Scientist: The target is a response regulator receiver domain-containing protein from Chitinophagaceae, with this sequence: MPLPQPTKILYVDDDMDDRYFMSLSITETGTNADLVCASNGADAIEYLNSINTSDLPALIILDLNMPKWDGTETLHYLKKQPHLADIPVVILTTSNSNADREKCALLGASSYYTKPYRFDEYKQIINSFGSILAHS

The starting design is an 80-residue minibinder: SLAALSRAISAQIAKFLVFVIDMFNKNVRGELTGGELDELRTVLKQVNDMLEKYKKVLTEDQRRKLWKLADSIVHILNQQ

This is the structural model for those sequences.
Amino acid sequence: MPLPQPTKILYVDDDMDDRYFMSLSITETGTNADLVCASNGADAIEYLNSINTSDLPALIILDLNMPKWDGTETLHYLKKQPHLADIPVVILTTSNSNADREKCALLGASSYYTKPYRFDEYKQIINSFGSILAHS
Amino acid sequence: SLAALSRAISAQIAKFLVFVIDMFNKNVRGELTGGELDELRTVLKQVNDMLEKYKKVLTEDQRRKLWKLADSIVHILNQQ
């Protein structure tokens, strides 16, 4: 039996501070995850197209407010590509708007979270991914 | 100007974040010194002072980040 491999997670967010906070939260929770970051939707898509299907992330975490390709455009693109559409996409964004929540749900997002400021809330969000990732 | 002040606040937040990440990594390894704990307490005070001093001019994003910094430092200090 091989040892469990780290779960690959792609985090797409143009804010360097928030990318650092995510990395910190993964370390603190002891989550067996390999975090790959992209600073915008276009770079995320370029990355996903450059790797083998066996190397695709098990989860994509996506911010909505990004330059160039915004998060809803990125979500829409991901869900229309047959080789990417089955990857769960979780929205993590500063927006608390019901309109954004509804649009993302219609576009196929698995979950929607407003970015917390409390360390314990980040841990709870990360831990909520465990059951989904264990059987993907 | 207000724009120049906002940029200075964001730059200071980024500096605090680099420091806090370094301290978190040392904490995980059990390598924090008493001097580093004192630095953490000093930075926590500075973060709280910024939250009060700039209360009316902080953006929501800046406020959220300062609160996350404070919460992260308190978390480290409580593990000692």

Where do they meet?

Colleague: The binder's first and third helices cover a site that combines the target's acidic Asp15, Asp17 and Asp18 with its aromatic Tyr20, Phe21, Tyr117, Phe119 and Tyr122. All structures and changes in binding here are predictions, not measurements.

Scientist: What happens on mutating the binder's lysine 68 to leucine?

Colleague: Lys68, in helix 3, lies against target Phe21, Tyr117 and Tyr122, and hydrogen-bonds to Tyr122. The mutation is predicted to be strongly beneficial, and this variant becomes the current lead. Leucine gives up the hydrogen bond but keeps those neighbours and adds target Arg118, while binder Glu60 gains a hydrogen bond to target Tyr117. The aromatic surroundings probably suit a hydrocarbon better than a charge.

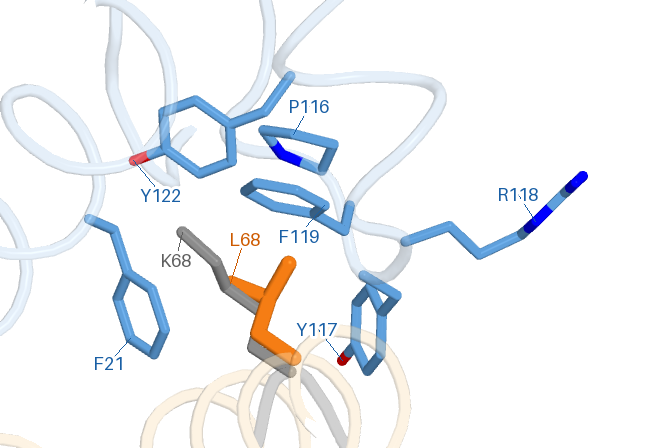
Lysine 68 (gray) to leucine (orange), with target residues in blue, including Phe21, Tyr117 and Tyr122. Throughout, dashed lines are the polar contacts of just the one model drawn; some don't hold up in repeat predictions, and the text doesn't count them.

Scientist: With Leu68 in place, what about tryptophan 67 to valine?

Colleague: Trp67, on the same helix, rests on target Tyr117. The change is predicted to be neutral, so the lead stands. Valine only grazes the tyrosine, which suggests that the large ring's contact contributes little.

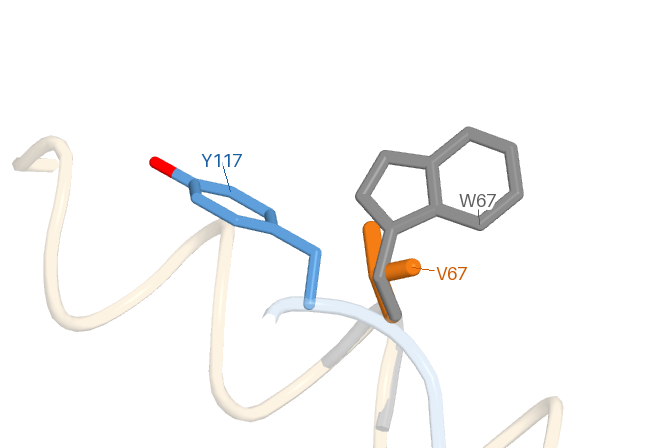
Tryptophan 67 to valine, beside target Tyr117.

Scientist: And asparagine 25 to serine, in helix 1?

Colleague: Asn25 has no lasting contact with the target. Predicted binding is about the same, and asparagine stays. Serine makes no steady contact either, which may explain the indifference, although binder Leu69 now touches target Phe21.

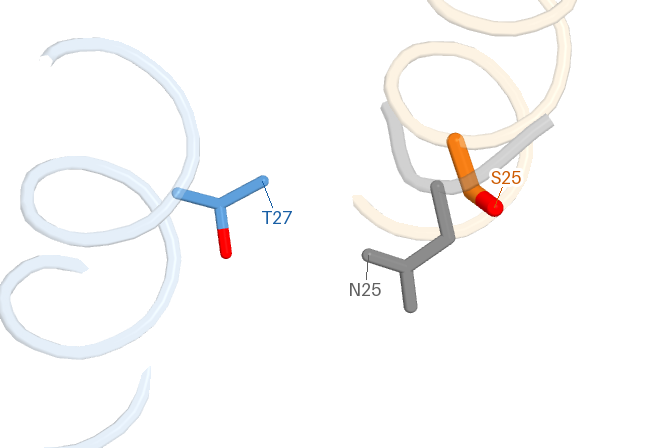
Asparagine 25 to serine, with target Thr27.

Scientist: How does the round with aspartate 61 to arginine go?

Colleague: Asp61, in helix 3, sits near two like charges, target Asp15 and Asp18. The variant is expected to be a weaker binder and is set aside. Arginine does form a salt bridge with target Asp15, so the contacts don't explain the loss.

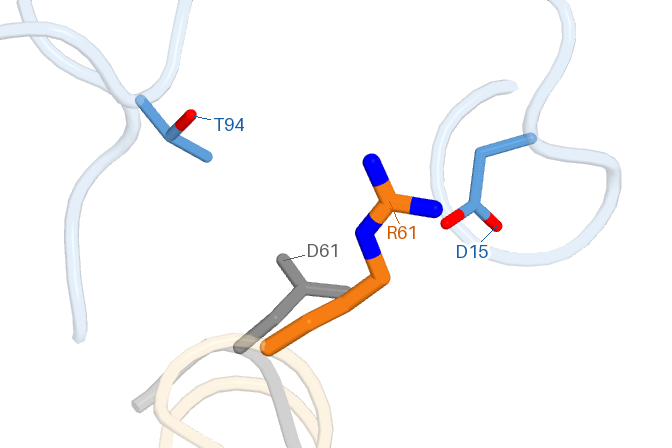
Aspartate 61 to arginine, with target Asp15 and Thr94.

Scientist: What comes of lysine 65 to phenylalanine?

Colleague: Lys65, a helical turn further on, forms salt bridges with target Asp15 and Asp17 and leans on Asp17 and Phe21. This is predicted to be severely deleterious against the current lead. The variant cannot be placed reliably on the target, so its contacts are unknown. An uncharged ring could not keep those salt bridges, which is a plausible cause.

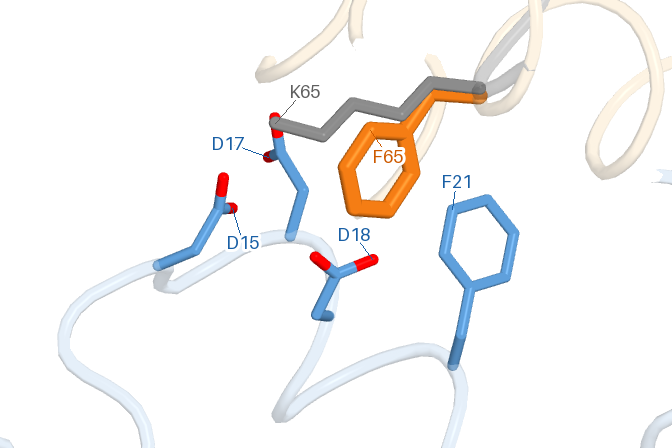
Lysine 65 to phenylalanine, laid onto the earlier design's pose, with target Asp15, Asp17, Asp18 and Phe21.

Scientist: Suppose the mutation is aspartate 61 to glycine?

Colleague: The lead still has Asp61 near target Asp15 and Asp18. Replacing it is again predicted to be deleterious. Glycine has no stable target contact and may loosen the helix, but that would not account for arginine. Neither removing nor reversing the apparent charge clash helps, so aspartate may have a role the contacts don't reveal.

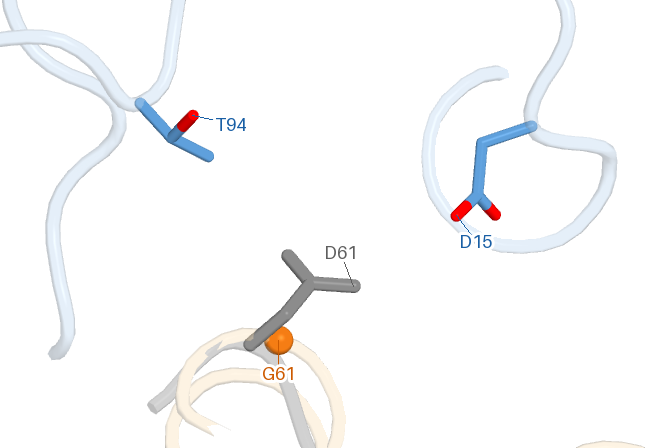
Aspartate 61 to glycine, with target Asp15 and Thr94.

Scientist: What about arginine 64 to glutamine?

Colleague: Arg64, in helix 3, makes a salt bridge with target Asp18 and lies along the target loop of Lys115, Pro116 and Tyr117, despite the lysine's like charge. A much weaker binder than the lead is expected. No trustworthy bound arrangement emerges, though a shorter, neutral side chain would presumably miss the pairing with Asp18.

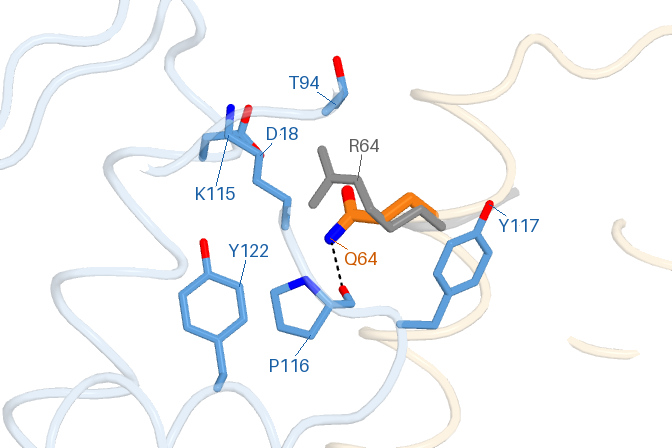
Arginine 64 to glutamine, with target Asp18, Lys115, Pro116 and Tyr117.

Scientist: And arginine 64 to valine?

Colleague: This replaces the same link to target Asp18 and the loop. It too is predicted to be strongly deleterious, and arginine stays. The binding geometry is again uncertain, but valine probably lacks both the reach and the charge this position needs.

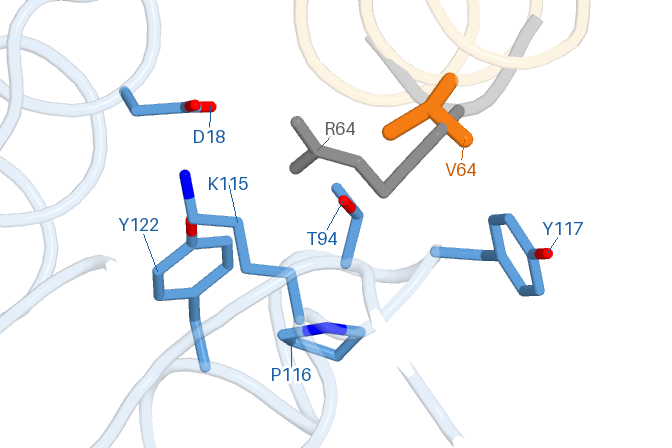
Arginine 64 to valine, with target Asp18 and Lys115 through Tyr117.

Scientist: Over in helix 1, what does alanine 14 to histidine do?

Colleague: Ala14 only brushes target Asp17. The variant is expected to be a stronger binder and becomes the current lead, carrying His14 with Leu68. Histidine hydrogen-bonds to target Asp17 and settles against Met16 and Tyr20. Its polar ring seems suited to a spot offering both an acid and nonpolar surface, largely beyond alanine's reach.

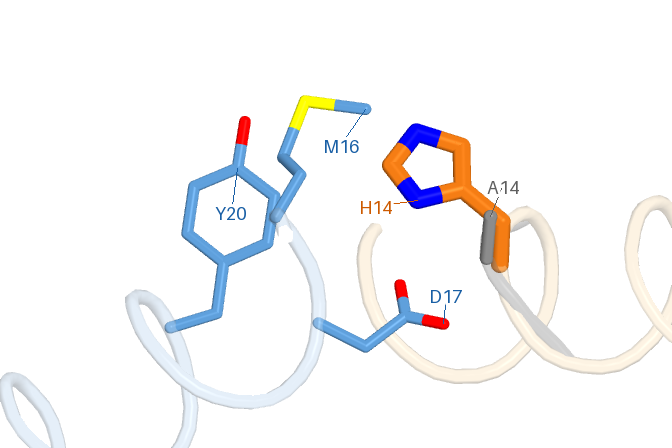
Alanine 14 to histidine, with target Met16, Asp17 and Tyr20.

Scientist: On that lead, how does arginine 64 to tyrosine fare?

Colleague: Arg64 still pairs with target Asp18 and covers Lys115 through Tyr117. The prediction is a strongly deleterious change. Tyrosine keeps the loop contacts and hydrogen-bonds to Asp18, while binder Glu60 loses its bond to target Tyr117. A neutral hydrogen bond is apparently a poor substitute for the salt bridge.

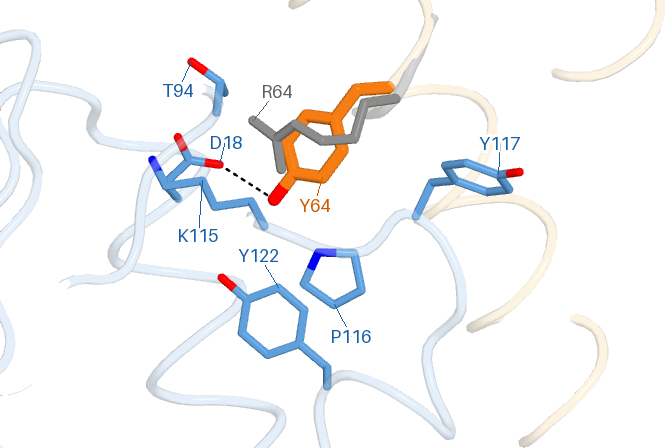
Arginine 64 to tyrosine, with target Asp18, Lys115, Pro116 and Tyr117.

Scientist: What of arginine 64 to tryptophan?

Colleague: Starting from those same arginine contacts, this is expected to give a far weaker binder, so the lead is unchanged. Tryptophan touches target Asp18 and the loop, even hydrogen-bonding to the backbone of Lys115 and Pro116. Hydrogen bonds from binder Glu60 to target Tyr117 and binder Gln79 to target Glu28 disappear. All four replacements remove the positive charge, the likeliest common cause.

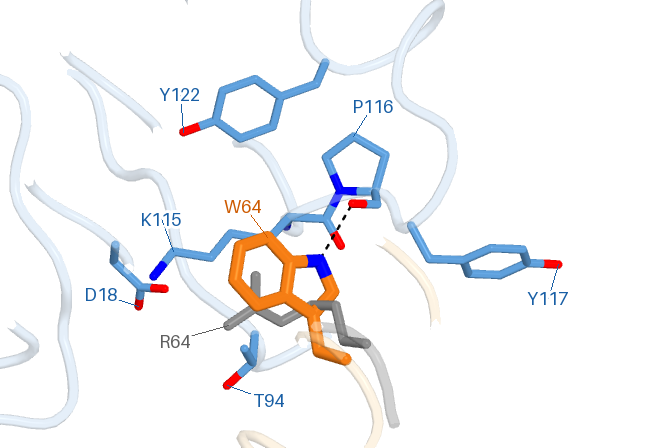
Arginine 64 to tryptophan, with target Asp18 and Lys115 through Tyr117.

Scientist: How about leucine 17 to threonine?

Colleague: Leu17, in helix 1, contacts target Asp17, Tyr20 and Phe21. This round is predicted to be neutral, and leucine is retained. Threonine reaches the same residues, so a smaller side chain seems sufficient. Shifts elsewhere may offset each other: binder Val18 meets target Tyr20, for instance, while binder Lys65 leaves target Phe21.

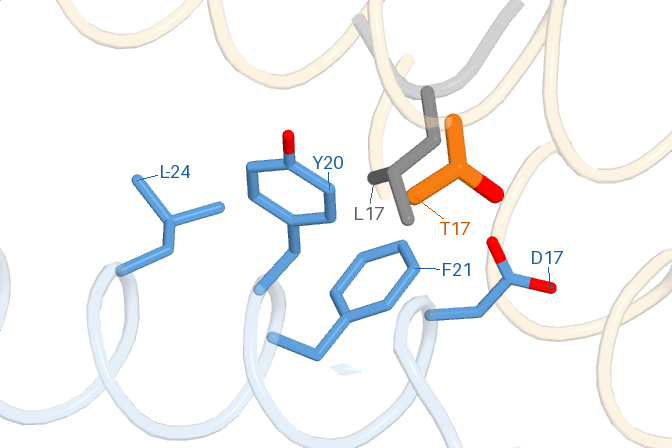
Leucine 17 to threonine, with target Asp17, Tyr20 and Phe21.

Scientist: What follows from leucine 68 to tyrosine?

Colleague: Leu68 sits among target Phe21, Tyr117, Arg118 and Tyr122. The mutation is predicted to be deleterious and is not kept. Tyrosine contacts target Phe21, Leu24, Phe119 and Tyr122, with a backbone-to-backbone hydrogen bond to Tyr117. However, binder His75 and Gln79 lose contacts with target Glu28, so accommodating the bulkier, more polar ring may disturb the end of helix 3.

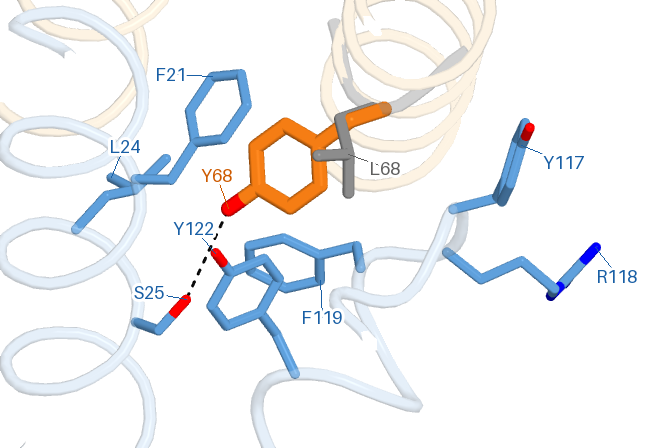
Leucine 68 to tyrosine, with target Phe21, Leu24, Tyr117, Phe119 and Tyr122.

Scientist: And serine 72 to isoleucine?

Colleague: Ser72, in helix 3, scarcely reaches target Phe21 and Phe119. A much stronger binder is expected, and Ile72 joins His14 and Leu68 in the current lead. Isoleucine fits against both rings, and binder Leu69 also meets target Phe21. Burying this nonpolar surface probably outweighs the lost hydrogen bond between binder Gln79 and target Glu28.

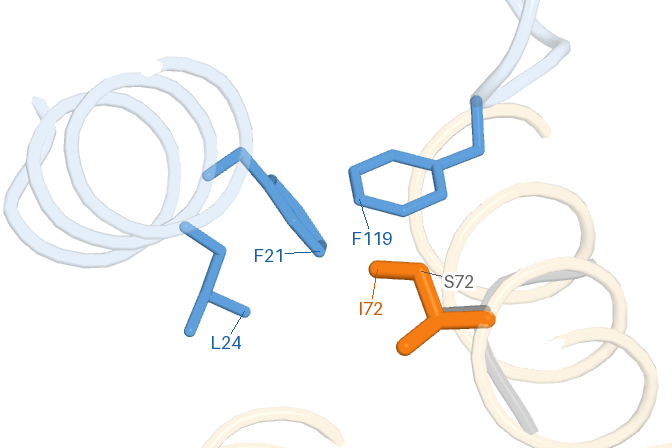
Serine 72 to isoleucine, with target Phe21, Leu24 and Phe119.

Scientist: In this background, what does tryptophan 67 to valine do?

Colleague: Trp67 still lies against target Tyr117. Once more the predicted effect is neutral, and tryptophan remains. Valine keeps that contact this time, and binder Leu68 adds target Phe119. Bulk at position 67 appears dispensable in both backgrounds.

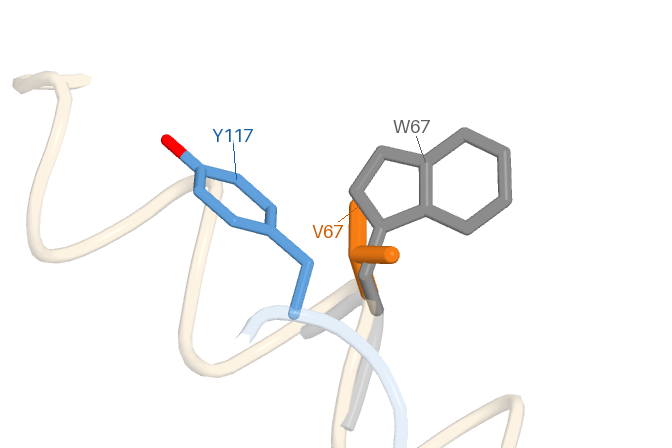
Tryptophan 67 to valine, with target Tyr117.

Scientist: What about leucine 69 to alanine?

Colleague: Leu69, in helix 3, touches target Phe21 in the current lead. Shortening it is predicted to be highly deleterious, so leucine stays. Alanine has no steady hold on the target. Leucine probably helps enclose Phe21 and might also support the binder's own fold, since the penalty is large for the contact lost.

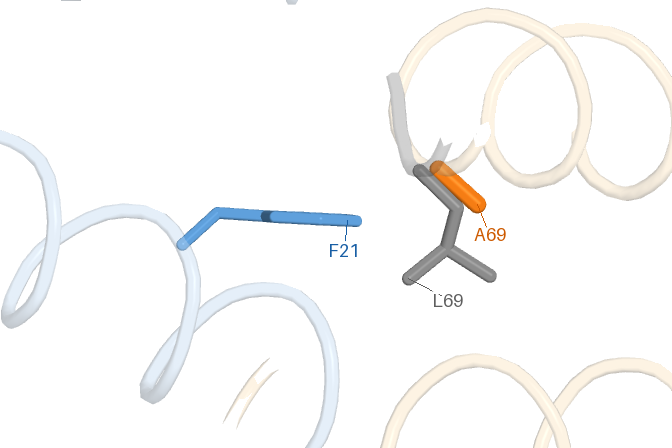
Leucine 69 to alanine, with target Phe21.

Scientist: How does lysine 65 to methionine turn out?

Colleague: Lys65 bridges target Asp15 and Asp17 and also touches Phe21. This variant is expected to be a far weaker binder and is dropped. Methionine rests on target Asp17 without either salt bridge. Binder Arg64 gains a hydrogen bond to target Tyr122, but binder Leu17, Phe24 and Glu60 lose contacts. Methionine resembles lysine in shape, so together with the phenylalanine result this points to charge as the requirement.

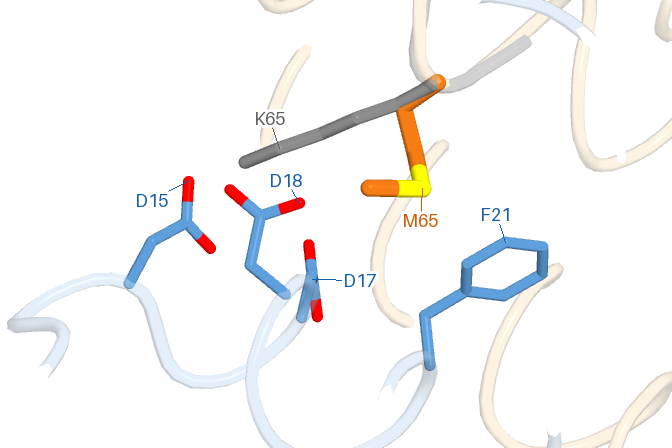
Lysine 65 to methionine, with target Asp15, Asp17, Asp18 and Phe21.

Scientist: And leucine 17 to threonine, with Ile72 present?

Colleague: Leu17 still meets target Asp17, Tyr20 and Phe21. Binding is predicted to be essentially unchanged, and the lead stands. Threonine keeps those neighbours and adds a hydrogen bond to Asp17. Binder Ile72 gains target Leu24, while binder Phe24 loses target Phe119. The new polar bond may merely compensate for reduced nonpolar surface.

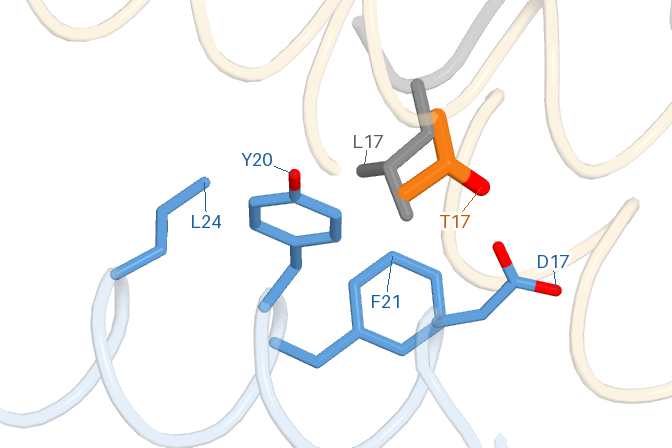
Leucine 17 to threonine, with target Asp17, Tyr20, Phe21 and Leu24.

Scientist: Which design ranks best overall?

Colleague: The one combining lysine 68 to leucine, alanine 14 to histidine and serine 72 to isoleucine. It is expected to be a much stronger binder than the start, and its interface is modelled with confidence: SLAALSRAISAQIHKFLVFVIDMFNKNVRGELTGGELDELRTVLKQVNDMLEKYKKVLTEDQRRKLWLLADIIVHILNQQ

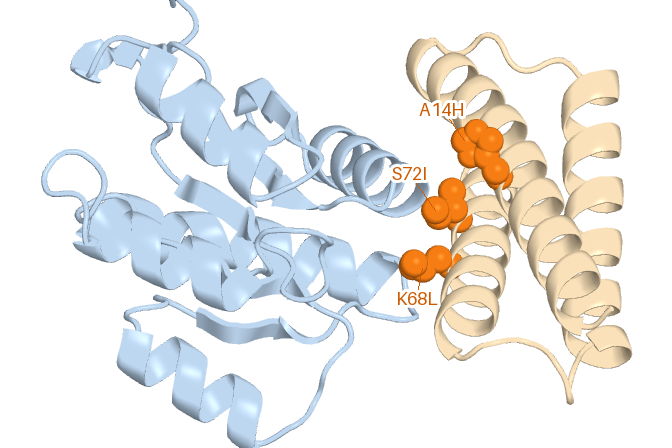
The final complex, with the target pale blue, the binder pale orange and side chains that differ from the start as orange spheres.

Scientist: So what does this target want from a binder?

Colleague: The predictions favor positive charge facing the target's acids, with binder Arg64 at target Asp18 and binder Lys65 at target Asp15 and Asp17. Alongside, they favor sizeable aliphatic side chains: binder Leu68, Leu69 and Ile72 gather around target Phe21, with Leu68 extending to target Tyr117 and Tyr122, and Ile72 to target Phe119. Binder His14 adds a polar ring against target Met16, Asp17 and Tyr20.

Binder positions 17, 25 and 67 tolerate the smaller residues tried. The predictions argue against uncharged replacements at 64 or 65, lysine or tyrosine at 68, and very small side chains at 69 or 72. They also favor keeping binder Asp61 over arginine or glycine, despite its acidic neighbours on the target.